Nanobody substitutions at a colicin interface

The target is a bacterial colicin: MKSIPHWLRIWIQSALIGEIYPSIRAIAVKFTDSKEFTLRYYLEKEPTDFDRESCSMVMTEILANTSSKEEIKKVKEECFFSDKLLRDIDVLDGLVFARREYEIEK

The starting nanobody, numbered sequentially like the target, is: QLQLVESGGGLVQAGGSLRLSCTASGSYNSIGWFRQGPGKEREFVAVISTLGGNTYYVDSVKGRFTISRDNAKNTLYLQMNSLKSEDTAVYYCAALGRIILRSIRYWGKGTRVTVSS

Backbone model:
């Protein structure tokens, strides 16, 4: 999470409380020097309108919590189906969520 | 239960202005405007932060639309100037409330804006 400022990390984590559901495999983020913020969902199935709405709700919460010193100039919401192993996905500037995808031995 | 009531929509000539209002019946974390044009998906228009007074706009309305709020009246406004035909849509007020472990988005019924050339 090298390029994500602490204030943005806080708002991302706060916005995700209660917003994770089973088909989300991972959530990756990117924040550029030009203040462009990307929120990317990796889903286990083809994205639906529900998935896009869920991503939009999280982005809205992030934007709504910012202060006057916390600037985001442009946003990008991405919802992708992926069947790759999680170690092989593009994590952008880092993951803010990763689903456990191994079984716990009894 | 949060209720949202929009008003101020109507028919307006291109280049004209409208002011939308949304009155909320309770408290919320964030509140904003969304719109759905004919044959299009619903899109974000503007949001105003509750903590820092920041405003955010979709690029297509920056410089033309202004979101504001009156906390005493629990009312959100969208001032729409220099209207274009592509601004024709049903405009929805939406608020995020938090209920144990999740956010819930509450929607108004919408107010229709038609921009004629």
């Amino acid at each position: 999470m090298k390029s994500i400022p602490h204030w943005l990390r806080i708002w991302i984590q706060s916005a995700l409380i209660g917003e994770i559901y089973p088909s989300i495999r991972a959530i990756a983020v990117k924040f550029t020097d030009s203040k462009e913020f990307t929120l990317r969902y990796y889903l286990e199935k083809e994205p639906t309108d529900f998935d896009r709405e869920s991503c939009s709700m999280v982005m809205t919460e992030i934007l709504a919590n910012t202060s006057s010193k916390e600037e985001i100039k442009k946003v990008k919401e991405e919802c992708f189906f992926s069947d790759k192993l999680l170690r092989d996905i593009d994590v952008l500037d880092g993951l803010v969520f990763a689903r456990r995808e191994y079984e716990i031995e009894k | 239960q949060l209720q949202l009531v929009e008003s101020g929509g109507g028919l307006v000539q291109a280049g004209g202005s409208l002011r939308l209002s949304c009155t909320a019946s309770g408290s919320y974390n964030s509140i904003g405007w969304f719109r759905q044009g004919p044959g299009k998906e619903r899109e974000f228009v503007a949001v105003i932060s509750t903590l820092g007074g920041n405003t955010y706009y979709v690029d297509s309305v920056k410089g033309r639309f202004t979101i504001s709020r009156d906390n005493a009246k629990n009312t959100l406004y969208l001032q729409m100037n220099s209207l274009k035909s592509e601004d024709t849509a049903v405009y929805y007020c939406a608020a995020l409330g938090r209920i144990i472990l999740r956010s819930i988005r509450y929607w108004g019924k919408g107010t229709r804006v038609t921009v004629s050339s």

However plausible, the structures and binding effects described here are computed predictions, not measurements.

The first mutant combines Tyr56 to Met, Leu96 to His, Arg102 to Asn and Arg105 to Met in the nanobody, and predicted binding is weaker. Neither it nor the starting sequence can be placed reliably on the target, so contacts offer no explanation. The start remains the working design.

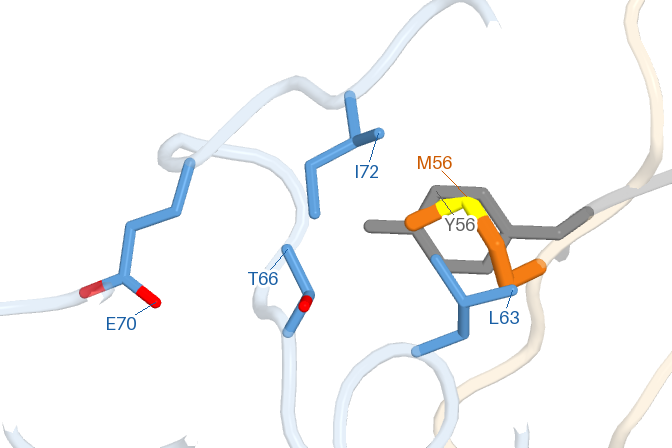
Tyr56 to Met near target Leu63, Thr66 and Ile72, with the old side chain gray, the new one orange and target residues blue. Throughout, dashed lines are the polar contacts of just the one model drawn; the text follows the consensus of the predictions, so the two can differ.

Ser103 to Leu is predicted to improve binding greatly. The nanobody now takes a defined position, with Leu103 against target Glu19, Met57, Val58 and Glu61 and its backbone hydrogen-bonded to Glu19. Leucine probably covers a nonpolar patch that serine is too small and polar to fill. This mutant becomes the working design.

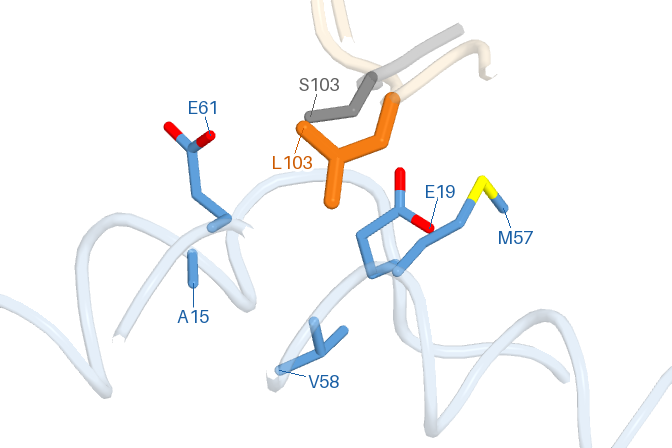
Ser103 to Leu among target Glu19, Met57, Val58 and Glu61.

Leu103 to Ile is strongly disfavored by the calculation. Leucine's contacts around target Met57 give way to an uncertain placement. Since the two side chains match in size, shape probably matters: isoleucine branches closer to the backbone. Leu103 stays.

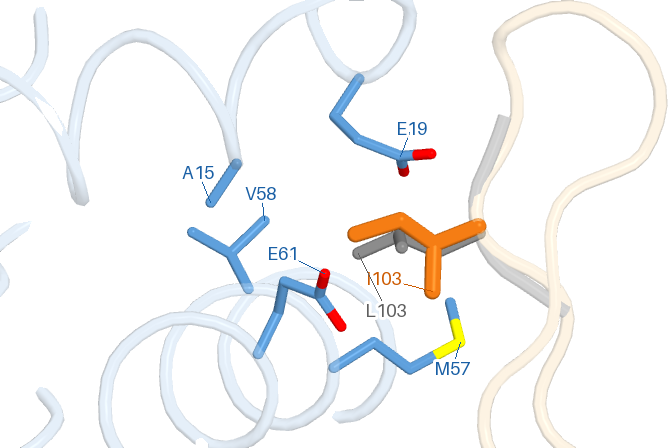
Leu103 to Ile beside target Glu19, Met57, Val58 and Glu61.

For Asn54 to Leu, the predicted effect is negative. Asparagine rests against target Thr66, while leucine also reaches Ser67 and Ser68, and nanobody Arg105 gains a hydrogen bond to the target's Ser56 backbone. Despite the added contact, a hydrocarbon side chain may suit this polar loop poorly.

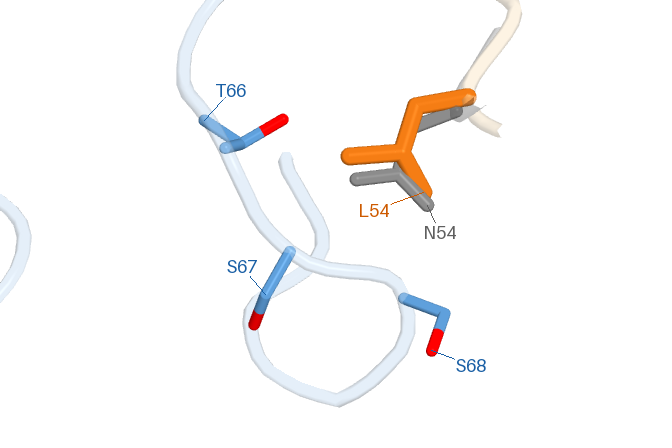
Asn54 to Leu at target Thr66, Ser67 and Ser68.

Together, Asn54 to Ser, Tyr56 to Asp, Arg98 to Gln and Leu101 to Tyr are predicted to be very damaging, leaving no dependable complex. In the working design, Tyr56 lies against target Leu63 and Ile72, while Arg98 forms a salt bridge with Glu61 and hydrogen bonds to the Ser14 and Ile17 backbone. Losing the ring or the positive charge could matter, but this mutant cannot separate the causes.

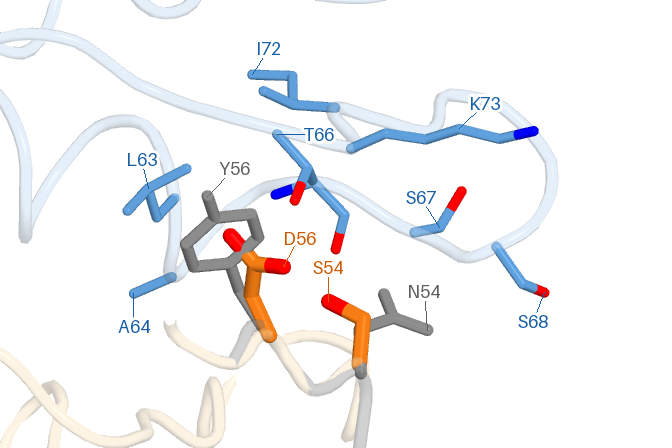
Tyr56 to Asp and Asn54 to Ser, overlaid on the earlier pose near target Leu63, Thr66 and Ile72.

With Asn29 to Ser, Ser49 to Asn, Leu103 to Lys and Arg105 to Gln, predicted binding is much weaker and the placement unreliable. Lysine brings charge to leucine's partly nonpolar site. Glutamine cannot keep Arg105's salt bridge to target Glu53 and may lose its hydrogen bonds to Ser56 and Thr60. Either change could mask the effects of the others.

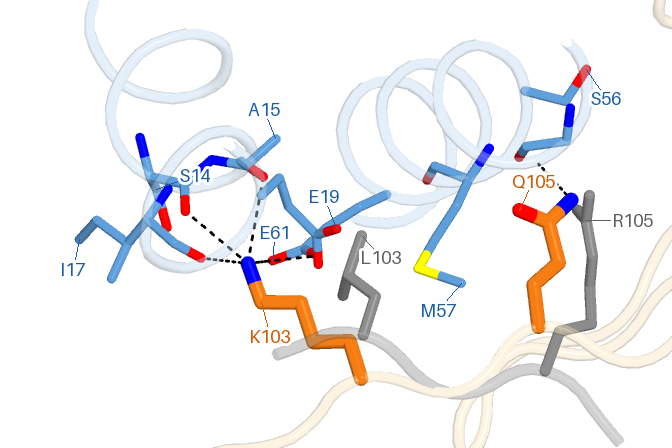
Leu103 to Lys and Arg105 to Gln, with target Glu19, Glu53, Met57 and Glu61.

The calculation heavily disfavors the combination of Val47 to Asp, Arg98 to Thr, Arg102 to Asn and Arg105 to Met, and finds no convincing arrangement. An acid replaces the valine that meets target Leu63 and Ala64, and the arginines paired with target Glu53 and Glu61 disappear. Both packing and charge matching probably suffer.

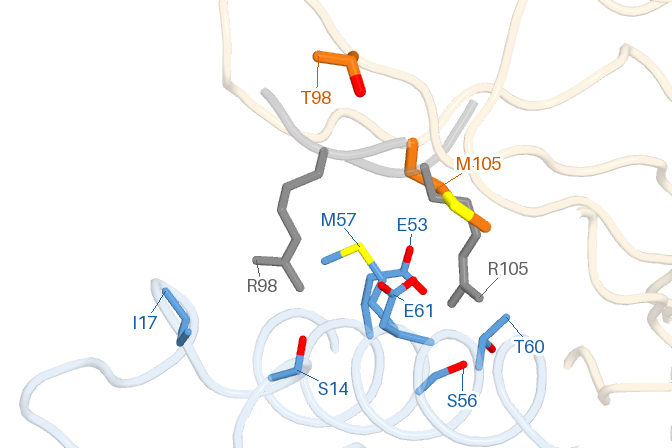
Arg105 to Met and Arg98 to Thr, superimposed on the earlier pose beside target Glu53, Thr60 and Glu61.

Leu96 to Arg is predicted to impair binding severely. Leucine sits against Met57, Thr60 and Glu61 of the target helix, whereas the mutant has no trustworthy placement. Even with a glutamate nearby, this site may lack room for a long, charged side chain.

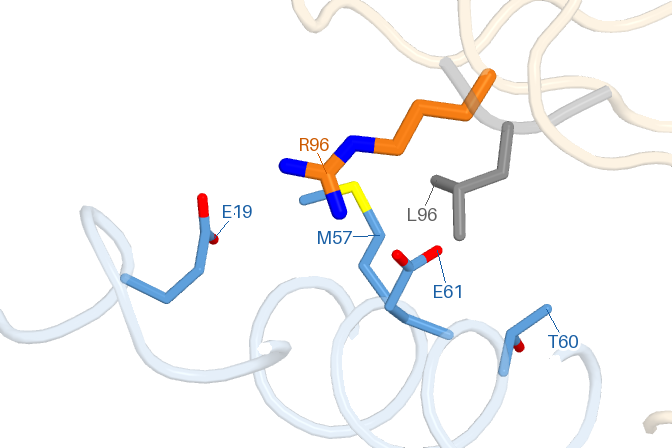
Leu96 to Arg, laid over the earlier pose near target Met57, Thr60 and Glu61.

Asn54 to Phe has a strongly negative predicted effect. The ring keeps contact with target Thr66 and adds Leu63, and nanobody Asn29 gains a hydrogen bond to target Glu61. However, nanobody Tyr56 loses its contact with target Ile72, suggesting that bulk at position 54 disturbs this neighbor.

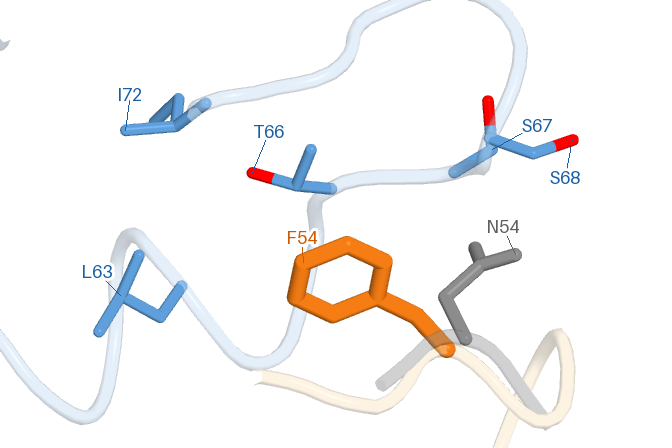
Asn54 to Phe near target Leu63, Thr66 and Ile72.

Predicted binding is weaker with Leu96 to Val. The shorter side chain retains target Glu61 but no longer reaches Met57 or Thr60. New hydrogen bonds, from nanobody Ser30 to target Glu61 and from nanobody Arg105 to the target's Ser56 backbone, apparently do not compensate.

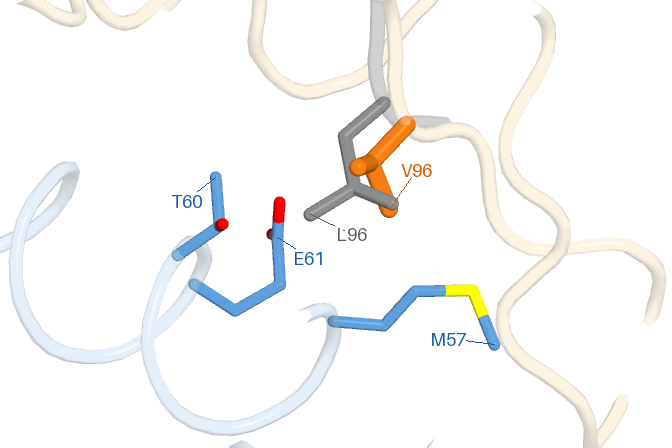
Leu96 to Val with target Met57, Thr60 and Glu61.

A mutant carrying Val47 to Leu, Ser49 to Tyr, Leu96 to Ile and Arg98 to Lys is predicted to be highly damaging, and its position is unresolved. Three substitutions preserve chemical class but reshape side chains that meet the target helix, while tyrosine adds bulk where serine only grazes target Ala64. A poor fit is plausible, though no single substitution can be blamed.

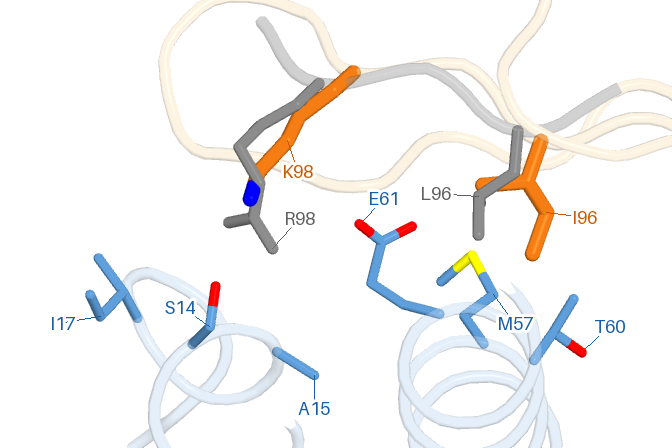
Leu96 to Ile and Arg98 to Lys near target Ser14, Ile17, Met57 and Glu61.

Arg98 to Gln alone makes predicted binding far weaker. Arginine links target Glu61 with the Ser14 and Ile17 backbone, whereas glutamine, shorter and neutral, holds no lasting contact. The nanobody shifts: its Leu96 leaves target Met57 and Thr60, its Leu103 loses the hydrogen bond to target Glu19, and its Glu41 approaches the like-charged target Asp49. Although nanobody Ile31 and Phe34 find new contacts, Arg98 appears important for orientation. The working design still carries only Ser103 to Leu.

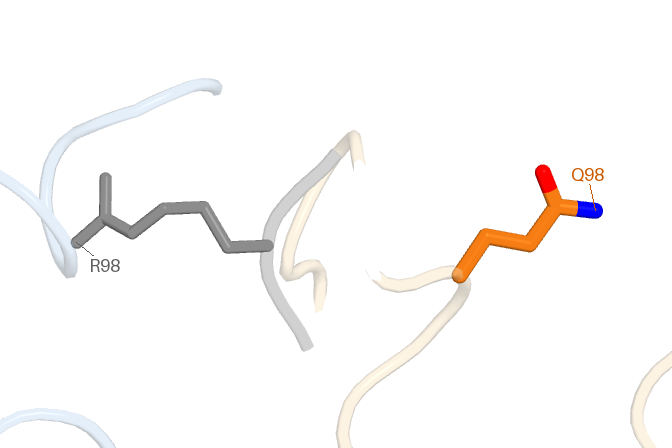
Arg98 to Gln, with the earlier nanobody overlaid on the new pose.

Ser49 to Asn is predicted to be advantageous. Where serine merely brushes target Ala64, asparagine hydrogen-bonds to its backbone, probably thanks to its longer reach. Nanobody Arg98 also gains a hydrogen bond to the target's Ala15 backbone. This substitution, earlier part of a disfavored combination, joins the working design.

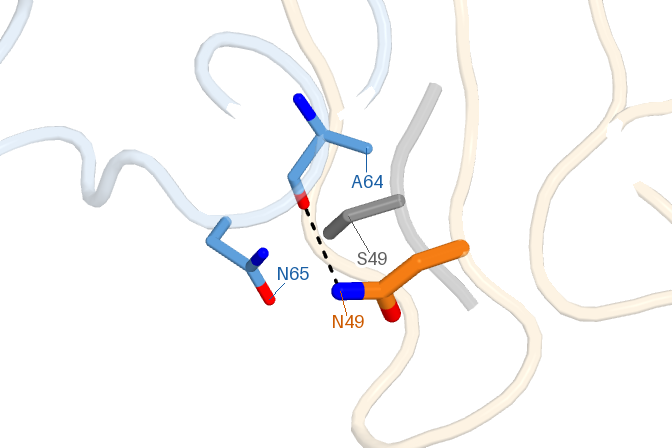
Ser49 to Asn beside target Ala64 and Asn65.

Combining Asn49 to Gly, Asn54 to Ile, Ile104 to Tyr and Arg105 to Gln is predicted to impair binding sharply, and no reliable complex emerges. The replaced asparagines hydrogen-bond to the backbone of target Ala64 and Thr66, Arg105 pairs with target Glu53, and Ile104 only skims Met57. Removing several polar anchors at once is a likely cause.

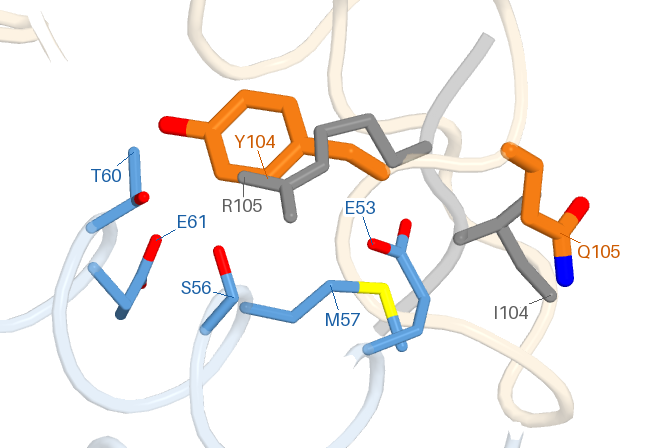
Arg105 to Gln and Ile104 to Tyr, overlaid on the earlier pose near target Glu53, Ser56 and Met57.

Gly52 to Thr is favored by the calculation. Neither residue touches the target consistently, so the contacts do not explain the gain. Thr52 is carried forward.

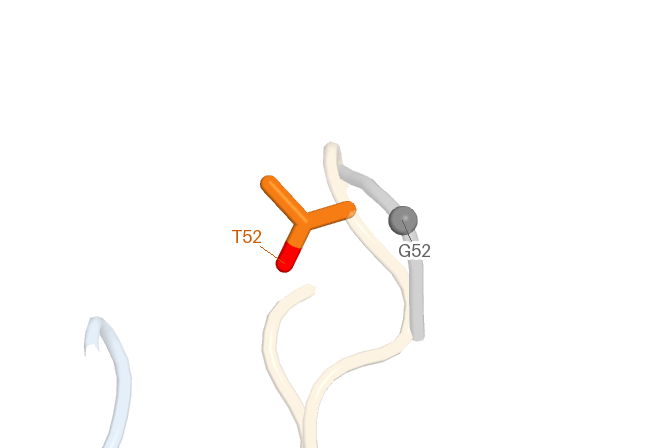
Gly52 to Thr, with no target residue near enough to show.

For Thr50 to Ala, Gly97 to Val, Ile100 to Gly and Ile104 to Lys together, the predicted effect is positive. Positions 50, 97 and 100 make no persistent target contact before or after, and position 104 still only grazes target Met57. Nanobody Arg98 regains the salt bridge to target Glu61, absent from the preceding model, but loses its hydrogen bonds to the Ser14 and Ala15 backbone, and Leu103 no longer meets target Val58. These mixed changes do not single out a cause, and all four substitutions are kept.

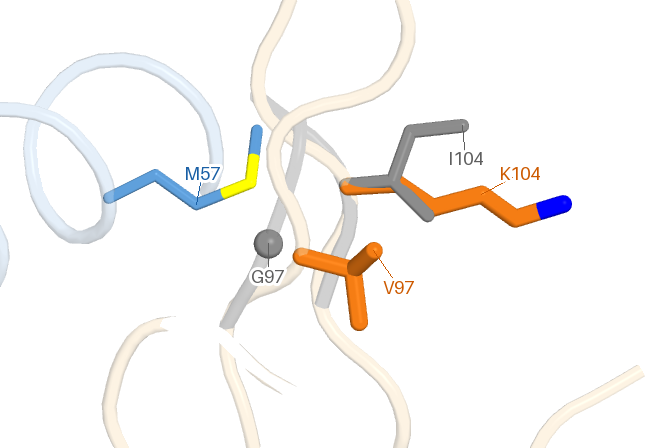
Ile104 to Lys and Gly97 to Val, shown with target Met57.

The best design overall carries Ser49 to Asn, Thr50 to Ala, Gly52 to Thr, Gly97 to Val, Ile100 to Gly, Ser103 to Leu and Ile104 to Lys. Its predicted binding is far stronger than the start's, and its interface is modelled with confidence.

Its sequence is: QLQLVESGGGLVQAGGSLRLSCTASGSYNSIGWFRQGPGKEREFVAVINALTGNTYYVDSVKGRFTISRDNAKNTLYLQMNSLKSEDTAVYYCAALVRIGLRLKRYWGKGTRVTVSS

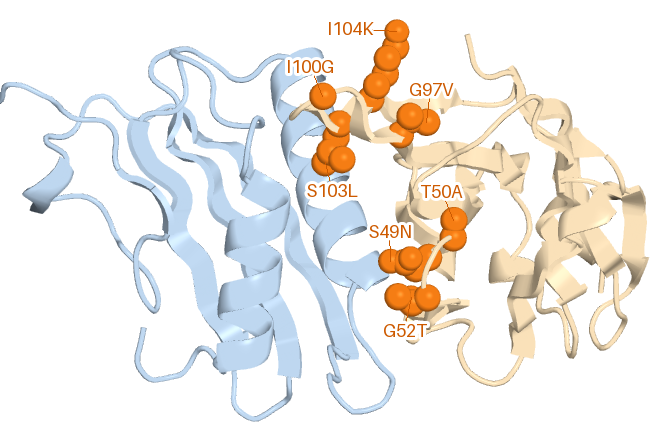
The final complex, with the target pale blue, the nanobody pale orange and side chains that differ from the start as orange spheres.

The predictions favor a binder that covers the target helix from Glu53 to Asn65 with closely fitting nonpolar side chains. Leucines at nanobody positions 96 and 103 meet target Met57 and Glu61, while Phe44, Val47 and Tyr56 gather around target Leu63, with Tyr56 also touching Ile72 and hydrogen-bonding to its backbone. Around this core, they favor arginines at 98 and 105 to pair with target Glu61 and Glu53, and asparagines at 49 and 54 to bond with the target backbone at Ala64 and Thr66.

They disfavor serine or isoleucine at 103, valine or arginine at 96, a neutral amide at 98 and large hydrophobic groups at 54. Added contact alone does not ensure stronger predicted binding: side-chain shape and well-placed polar groups appear to matter more.